The target is a DUF6036 family nucleotidyltransferase from Roseivirga pacifica, possibly a single domain of the protein.

Target sequence: MNNLFNPDFIDFLTCFNRFGVKYILVGGYSVVLHGYPRTTGDMDLWTECSKENYGSIVRAFDCFDLPVFDMTEDNFLDTENLNVFRFGRPPVAIDLITKVTGLDFASAWNRKEVASFEGLSVNYLHLSDLKTTKLATGRPKDINDLQNLE

The site centers on a strand that includes the target's Phe85 through Gly88, with Pro67, Phe69, Asp70 and Pro90 in nearby loops. The binder is a 78-residue minibinder.

Starting binder: RRRMRDISLAEAARLLASGEMRLEDLEGIDFEDLPELLDALGPDIEAYSVYRRGDGYVVTIRLRDGRSYRQFVPDEDR

The predicted pose of the binder on its target:
Amino acid sequence: MNNLFNPDFIDFLTCFNRFGVKYILVGGYSVVLHGYPRTTGDMDLWTECSKENYGSIVRAFDCFDLPVFDMTEDNFLDTENLNVFRFGRPPVAIDLITKVTGLDFASAWNRKEVASFEGLSVNYLHLSDLKTTKLATGRPKDINDLQNLE
Amino acid sequence: RRRMRDISLAEAARLLASGEMRLEDLEGIDFEDLPELLDALGPDIEAYSVYRRGDGYVVTIRLRDGRSYRQFVPDEDR
């Protein structure tokens, strides 16, 4: 399990934890953490959509030396018009997500799972919530994931 | 109207890196073309961001020499 995340992802999440960013790992990495190995791409992080969490994210990005570019407090909070921000600092590629269809962040946060890798705590989506997201999208890869999750 | 197949990806990457071209100057570019363009710029990229907004994408690229490009890349017509 110690090779699930490359070192740059570990450094990124270390910065997120250092500054108290509220996030839940979703998408392909969360499927792997629930015991179904598969190829994963970008790291998908569902972040609490709040002014306080935006401030924490900005400090964590500075810690990781990743510019926030045009992600402002106003557009981060504007979930009606956009809810995914992709960032890259090669070889790291990350999607910050502010809205997940079918779920409420506060409730998912209370149910979240926590894993430990080399002293790093990683928050990830509870299995029932993960299944909810896969049912809502219905893509072939999502249906395959559901069949392999218990 | 100019599209990515009117010039090579290597030429587009060179022109963007030099500042001679902006992403908005390439009509017909879409989100599917961005990974190849970012790969072609590869070693010159320090960091980037991409997010969908309305009928297109906001793309920002910072190069290792300190230059930054910020462009809105509209969707192609259906």
């Amino acid at each position: 399990m110690n090779n699930l995340f490359n070192p740059d992802f570990i450094d990124f999440l270390t910065c997120f934890n250092r500054f108290g960013v509220k996030y839940i790992l979703v998408g392909g990495y969360s499927v792997v953490l629930h015991g179904y190995p598969r190829t994963t791409g970008d790291m998908d992080l569902w972040t609490e959509c709040s002014k306080e969490n935006y401030g924490s994210i900005v400090r964590a990005f500075d810690c990781f030396d990743l510019p926030v570019f045009d992600m402002t407090e106003d557009n981060f909070l504007d979930t009606e018009n956009l809810n995914v921000f992709r960032f890259g600092r090669p070889p790291v590629a990350i999607d910050l997500i502010t809205k997940v269809t079918g779920l409420d962040f506060a409730s998912a946060w209370n149910r979240k799972e926590v894993a430990s890798f080399e002293g790093l705590s990683v928050n990830y989506l509870h299995l029932s919530d993960l299944k909810t997201t896969k049912l809502a999208t219905g893509r072939p890869k999502d249906i395959n994931d559901l069949q392999n999750l218990e | 109207r100019r599209r990515m197949r009117d010039i090579s990806l290597a030429e587009a990457a060179r022109l963007l890196a030099s500042g001679e071209m902006r992403l908005e100057d390439l009509e017909g570019i879409d989100f599917e073309d961005l990974p190849e363009l970012l790969d072609a710029l590869g070693p010159d990229i320090e960091a980037y961001s991409v997010y969908r907004r309305g009928d297109g994408y906001v793309v920002t690229i910072r190069l290792r020499d300190g230059r930054s490009y910020r462009q809105f890349v509209p969707d192609e017509d259906r």

All structures and outcomes here are model predictions, and none comes from an experiment. Each step changes the incumbent, the best binder so far, and is judged against it.

## Step 1: positions 47 and 48

Changing alanine 47 to arginine and tyrosine 48 to phenylalanine, both in the binder's first strand, makes binding less likely, by the model. In the incumbent, Ala47 rests against the target's Pro67 and Phe69. Tyr48 lies on the target's Phe87, Gly88 and Pro90, and its backbone hydrogen-bonds to that of Gly88. The variant has no reliable pose, so either the bulky new charge or the missing hydroxyl could be responsible.

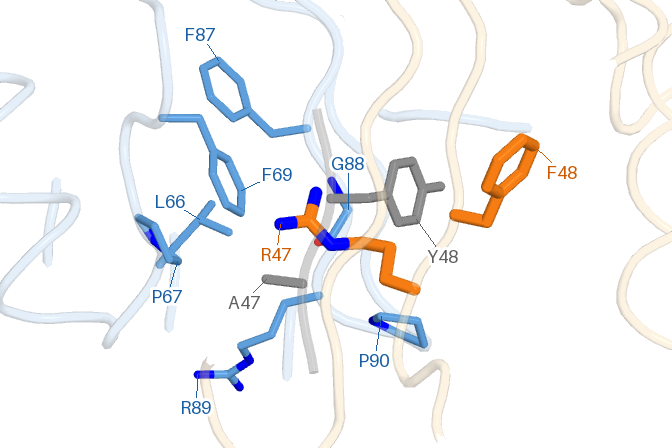
Alanine 47 to arginine and tyrosine 48 to phenylalanine, overlaid on the earlier pose near the target's Pro67, Phe69 and Gly88, with old side chains gray, new ones orange and target residues blue. Here and below, any dashes link polar atoms that lie close in one sampled model; a bond that most other predictions lack is treated as absent in the text.

## Step 2: position 35

With proline 35 changed to leucine in the second helix, the model finds the binder more likely to bind. Proline makes no lasting contact, whereas leucine leans on the target's Arg86, as Tyr48 now does too. Arginine's hydrocarbon stem can suit a nonpolar partner, and removing proline may also steady the helix. The change is kept.

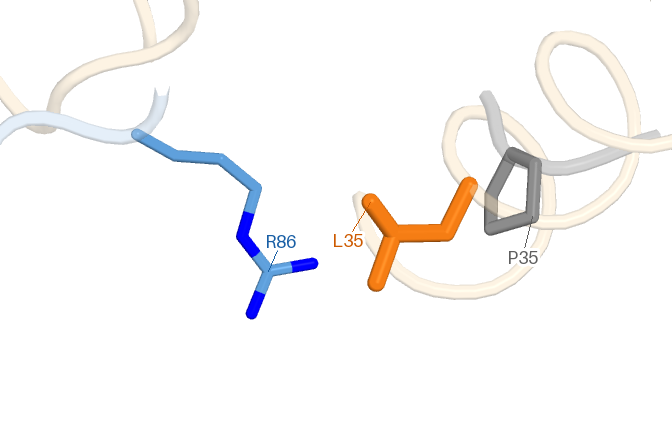
Proline 35 to leucine, beside the target's Arg86.

## Step 3: positions 48 and 58

Tyrosine 48 to glutamine, with valine 58 to arginine in the second strand, leaves the design far less likely to bind, by the model. Tyr48's ring and Val58's faint contact with the target's Asp70 are given up, and no dependable pose emerges. Losing the broad ring is a plausible cause, though the arginine may contribute.

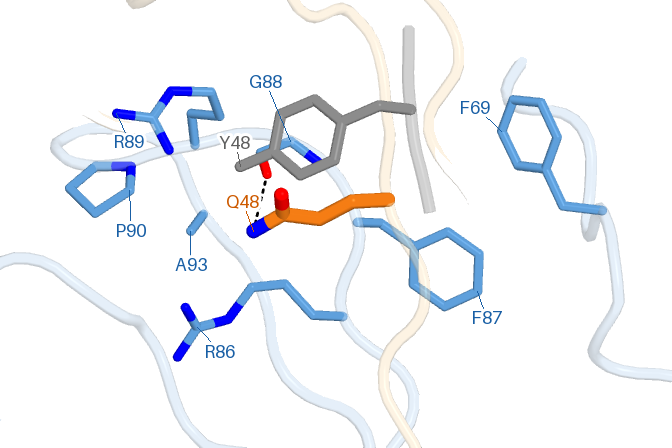
Tyrosine 48 to glutamine, near the target's Arg86, Phe87, Gly88 and Pro90.

## Step 4: positions 31 and 40

Phenylalanine 31 to tyrosine and alanine 40 to leucine, both in the second helix, raise the predicted likelihood of binding. Neither position touches the target consistently before or after, so contacts do not explain the gain. Both changes carry forward.

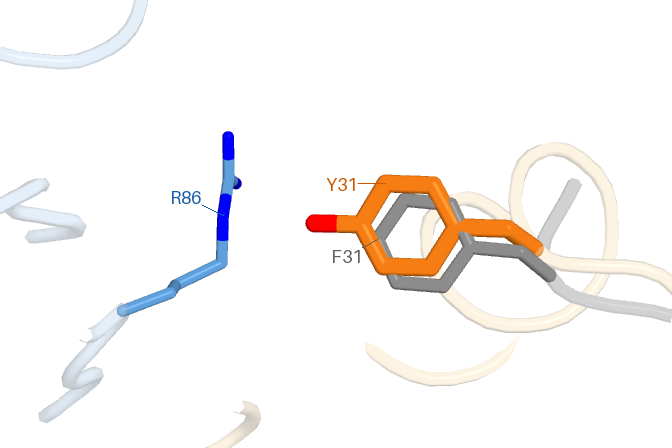
Phenylalanine 31 to tyrosine, with the target's Arg86.

## Step 5: positions 47 and 52

The first strand takes alanine 47 to leucine and arginine 52 to glutamine, and the model rates binding less likely. Leu47 keeps alanine's contacts and also reaches the target's Arg89. Gln52 still grazes the target's Asn81 and Leu82, adding Val84. Extra contact is no guarantee of improvement. Position 47 may prefer a small residue, although neither larger one is tested alone.

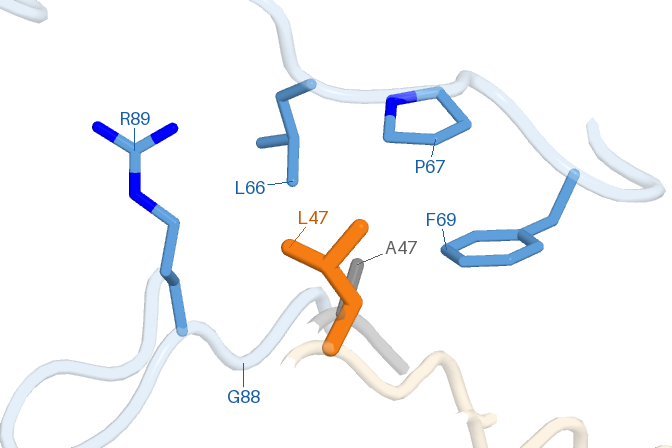
Alanine 47 to leucine, near the target's Pro67, Phe69 and Arg89.

## Step 6: position 64

Arginine 64 to isoleucine, in a binder loop, leaves binding about as likely, by the model. Arginine only brushes the target's Pro90 and isoleucine has no stable contact, so little seems at stake. The incumbent stays.

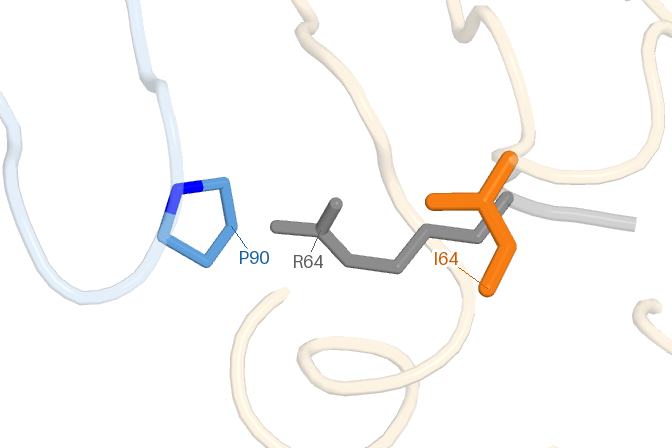
Arginine 64 to isoleucine, with the target's Pro90.

## Step 7: positions 26 and 42

After leucine 26 to isoleucine in a loop and glycine 42 to alanine in the second helix, the design is more likely to bind, by the model. Position 26 stays clear of the target. Gly42 hardly reaches the target's Pro90, but Ala42 nestles against it. A methyl group suits that nonpolar ring and favors a helix, though the pair shares the credit. Both are kept.

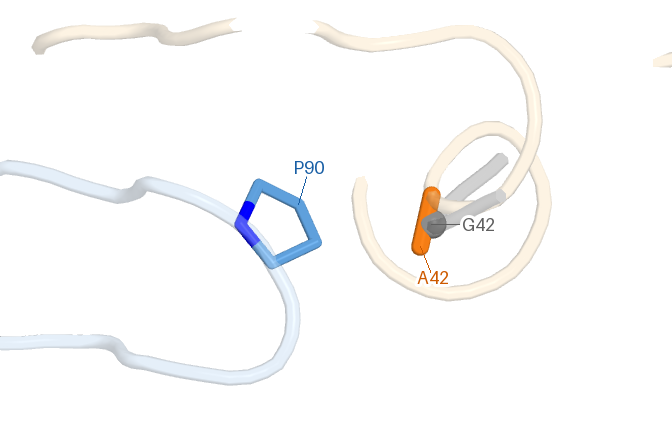
Glycine 42 to alanine, beside the target's Pro90.

## Step 8: positions 46 and 48

Glutamate 46 to histidine and tyrosine 48 to glutamine, in the first strand, make predicted binding far less likely. Glu46 only skims the target's Gly88, Arg89 and Pro90, while the incumbent's Tyr48 both packs broadly and hydrogen-bonds to the target's Arg86. The variant cannot be placed with confidence. Gln48 is common to this loss and step 3, which casts suspicion on it.

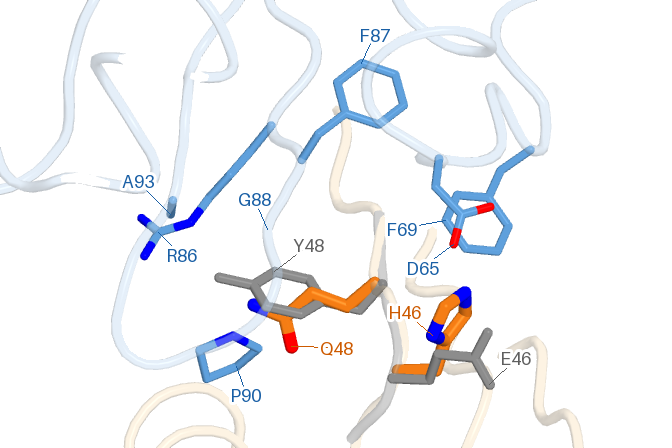
Glutamate 46 to histidine and tyrosine 48 to glutamine, near the target's Asp65, Arg86, Gly88 and Pro90.

## Step 9: positions 42 and 48

The model finds binding far less likely with alanine 42 changed to methionine and tyrosine 48 to threonine. Both original residues touch the target's Pro90, and the variant's pose is uncertain. Threonine is probably too short to cover the ring's footprint, and methionine may crowd the proline.

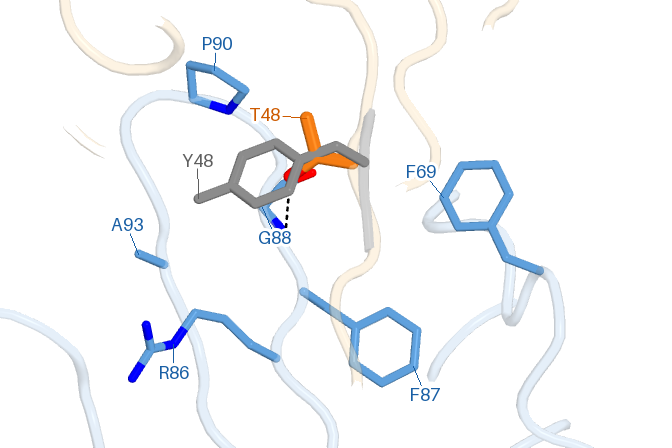
Tyrosine 48 to threonine, near the target's Arg86, Phe87 and Pro90.

## Step 10: positions 39, 60 and 63

Aspartate 39 to glutamate in the second helix, with threonine 60 to serine and leucine 63 to phenylalanine in the second strand, makes binding more likely, by the model. Ser60 preserves threonine's contact with the target's Phe69, and position 63 remains out of contact. Glu39 newly approaches the target's Asp42, normally an unfavorable meeting of like charges. These contacts leave the gain unexplained, but all three changes join the incumbent.

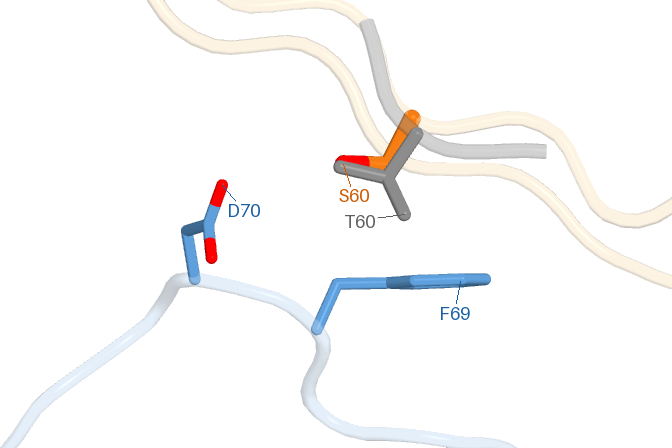
Threonine 60 to serine, near the target's Phe69 and Asp70.

## Step 11: position 64

Arginine 64 to lysine makes no real difference to the predicted likelihood of binding. The charge remains, while the light touch on the target's Pro90 fades. As with isoleucine, this loop position appears tolerant, and the incumbent keeps arginine.

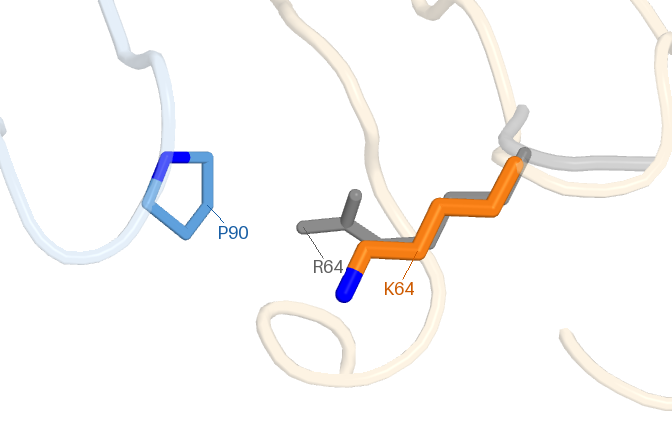
Arginine 64 to lysine, with the target's Pro90.

## Step 12: position 48

Tyrosine 48 to histidine, on its own, yields a design less likely to bind, by the model. His48 retains its packing and backbone hydrogen bond with the target's Gly88, but loses Arg86 and Phe87. Backbone pairing alone seems insufficient, and the smaller, more polar ring apparently covers too little of the strand.

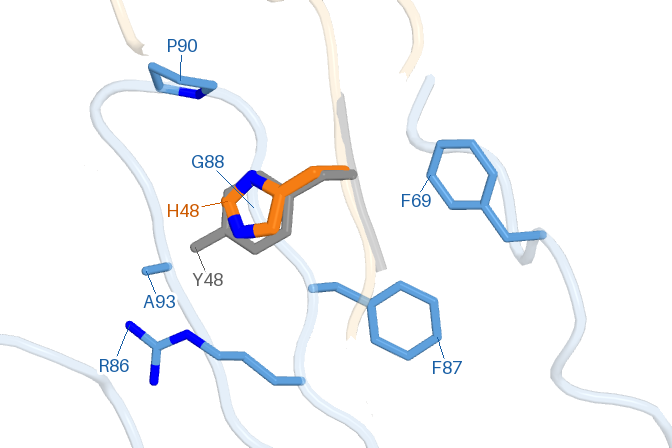
Tyrosine 48 to histidine, near the target's Arg86, Phe87 and Gly88.

## Step 13: positions 48 and 70

With tyrosine 48 changed to arginine and arginine 70 to glutamate, the modelled chance of binding falls sharply. Arg48 holds the target's Phe87 and Gly88 but trades packing on Arg86 for a hydrogen bond to its backbone. In the binder's third strand, Glu70 replaces a salt bridge to the target's Asp70 with like charges. Both changes plausibly hurt, despite new contact between Tyr31 and the target's Arg86.

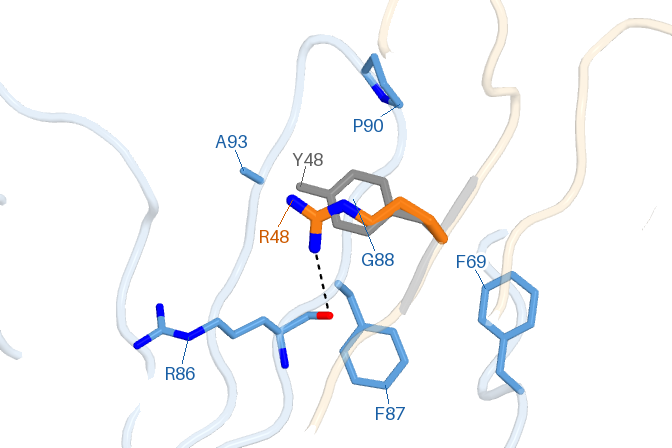
Tyrosine 48 to arginine, near the target's Arg86, Phe87 and Gly88.

## Step 14: positions 32 and 46

Glutamate 32 to arginine in the second helix and glutamate 46 to arginine in the first strand make binding less likely, by the model. Yet the contacts look favorable: position 32 sheds a like-charge encounter with the target's Asp145, Arg46 forms a salt bridge with its Asp65, and Tyr48 regains its Pro90. Nothing here accounts for the loss.

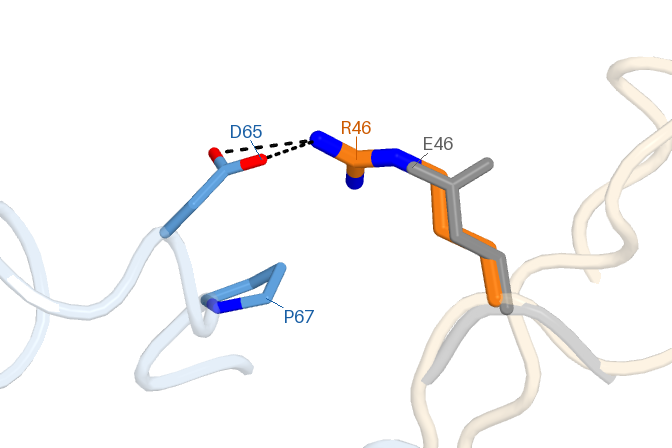
Glutamate 46 to arginine, near the target's Asp65 and Pro67.

## Step 15: positions 35 and 48

Leucine 35 to glutamine plus tyrosine 48 to asparagine gives a binder the model considers far less likely to bind. Gln35 scarcely meets the target's Arg86, and Asn48 holds only its Gly88. Two polar replacements thus strip packing from the same arginine, and a new hydrogen bond to it from Tyr31 apparently cannot compensate.

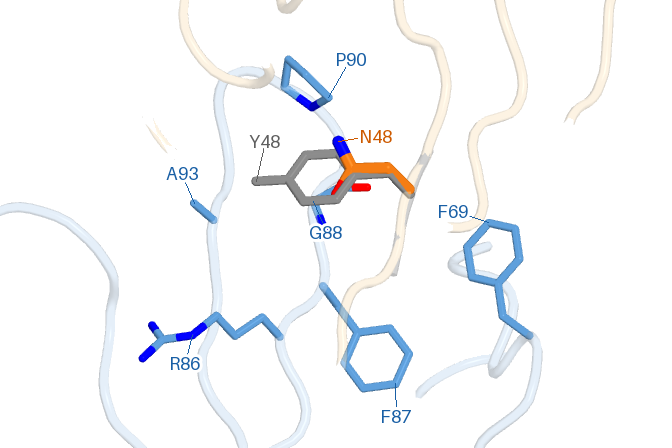
Tyrosine 48 to asparagine, near the target's Arg86, Phe87 and Gly88.

## Step 16: position 31

Returning tyrosine 31 to phenylalanine lowers the likelihood of binding, by the model. In the incumbent, Tyr31 packs against the target's Gln147 and hydrogen-bonds to it. Phe31 has no consistent partner, though Tyr48 recovers the target's Pro90. Only a hydroxyl is removed, which suggests that this group anchors the ring.

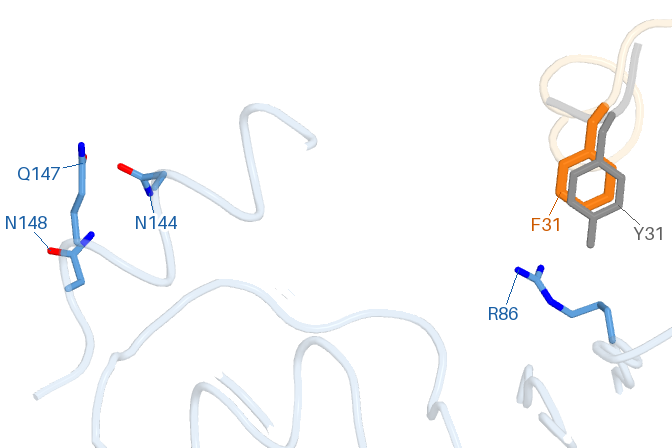
Tyrosine 31 to phenylalanine, near the target's Arg86 and Gln147.

## What the target wants

The best design comes from step 10 and carries Ile26, Tyr31, Leu35, Glu39, Leu40, Ala42, Ser60 and Phe63. By the model, it is far more likely to bind than the starting design, and its interface is confidently predicted.

Final binder: RRRMRDISLAEAARLLASGEMRLEDIEGIDYEDLLELLELLAPDIEAYSVYRRGDGYVVSIRFRDGRSYRQFVPDEDR

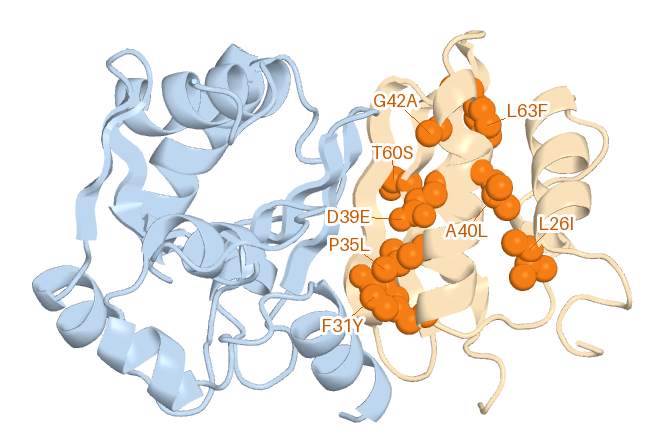
The final complex, with the target pale blue, the binder pale orange and side chains that differ from the start as orange spheres.

The predictions favor a binder strand paired with the target's, through backbone hydrogen bonds from Tyr48 to Gly88 and from Val50 to Arg86. Position 48 wants tyrosine's large ring, as every variant replacing it fares worse, though only histidine is tested alone. Alongside it, small Ala47 and Ser49 cover the target's Phe69, and Tyr51 meets its Asp70, Leu82 and Phe85.

Around that core, the predictions favor nonpolar Leu35 against the target's Arg86 and hydroxyl-bearing Tyr31 at its Gln147. Less directly, they support compact Ala42 at the target's Pro90 and positive Arg70 opposite its Asp70. They argue against smaller or more polar residues at 48 and, tentatively, against bulk at 47 or negative charge at 70. Even a tidier charge pattern can disappoint, as the arginines at 32 and 46 show.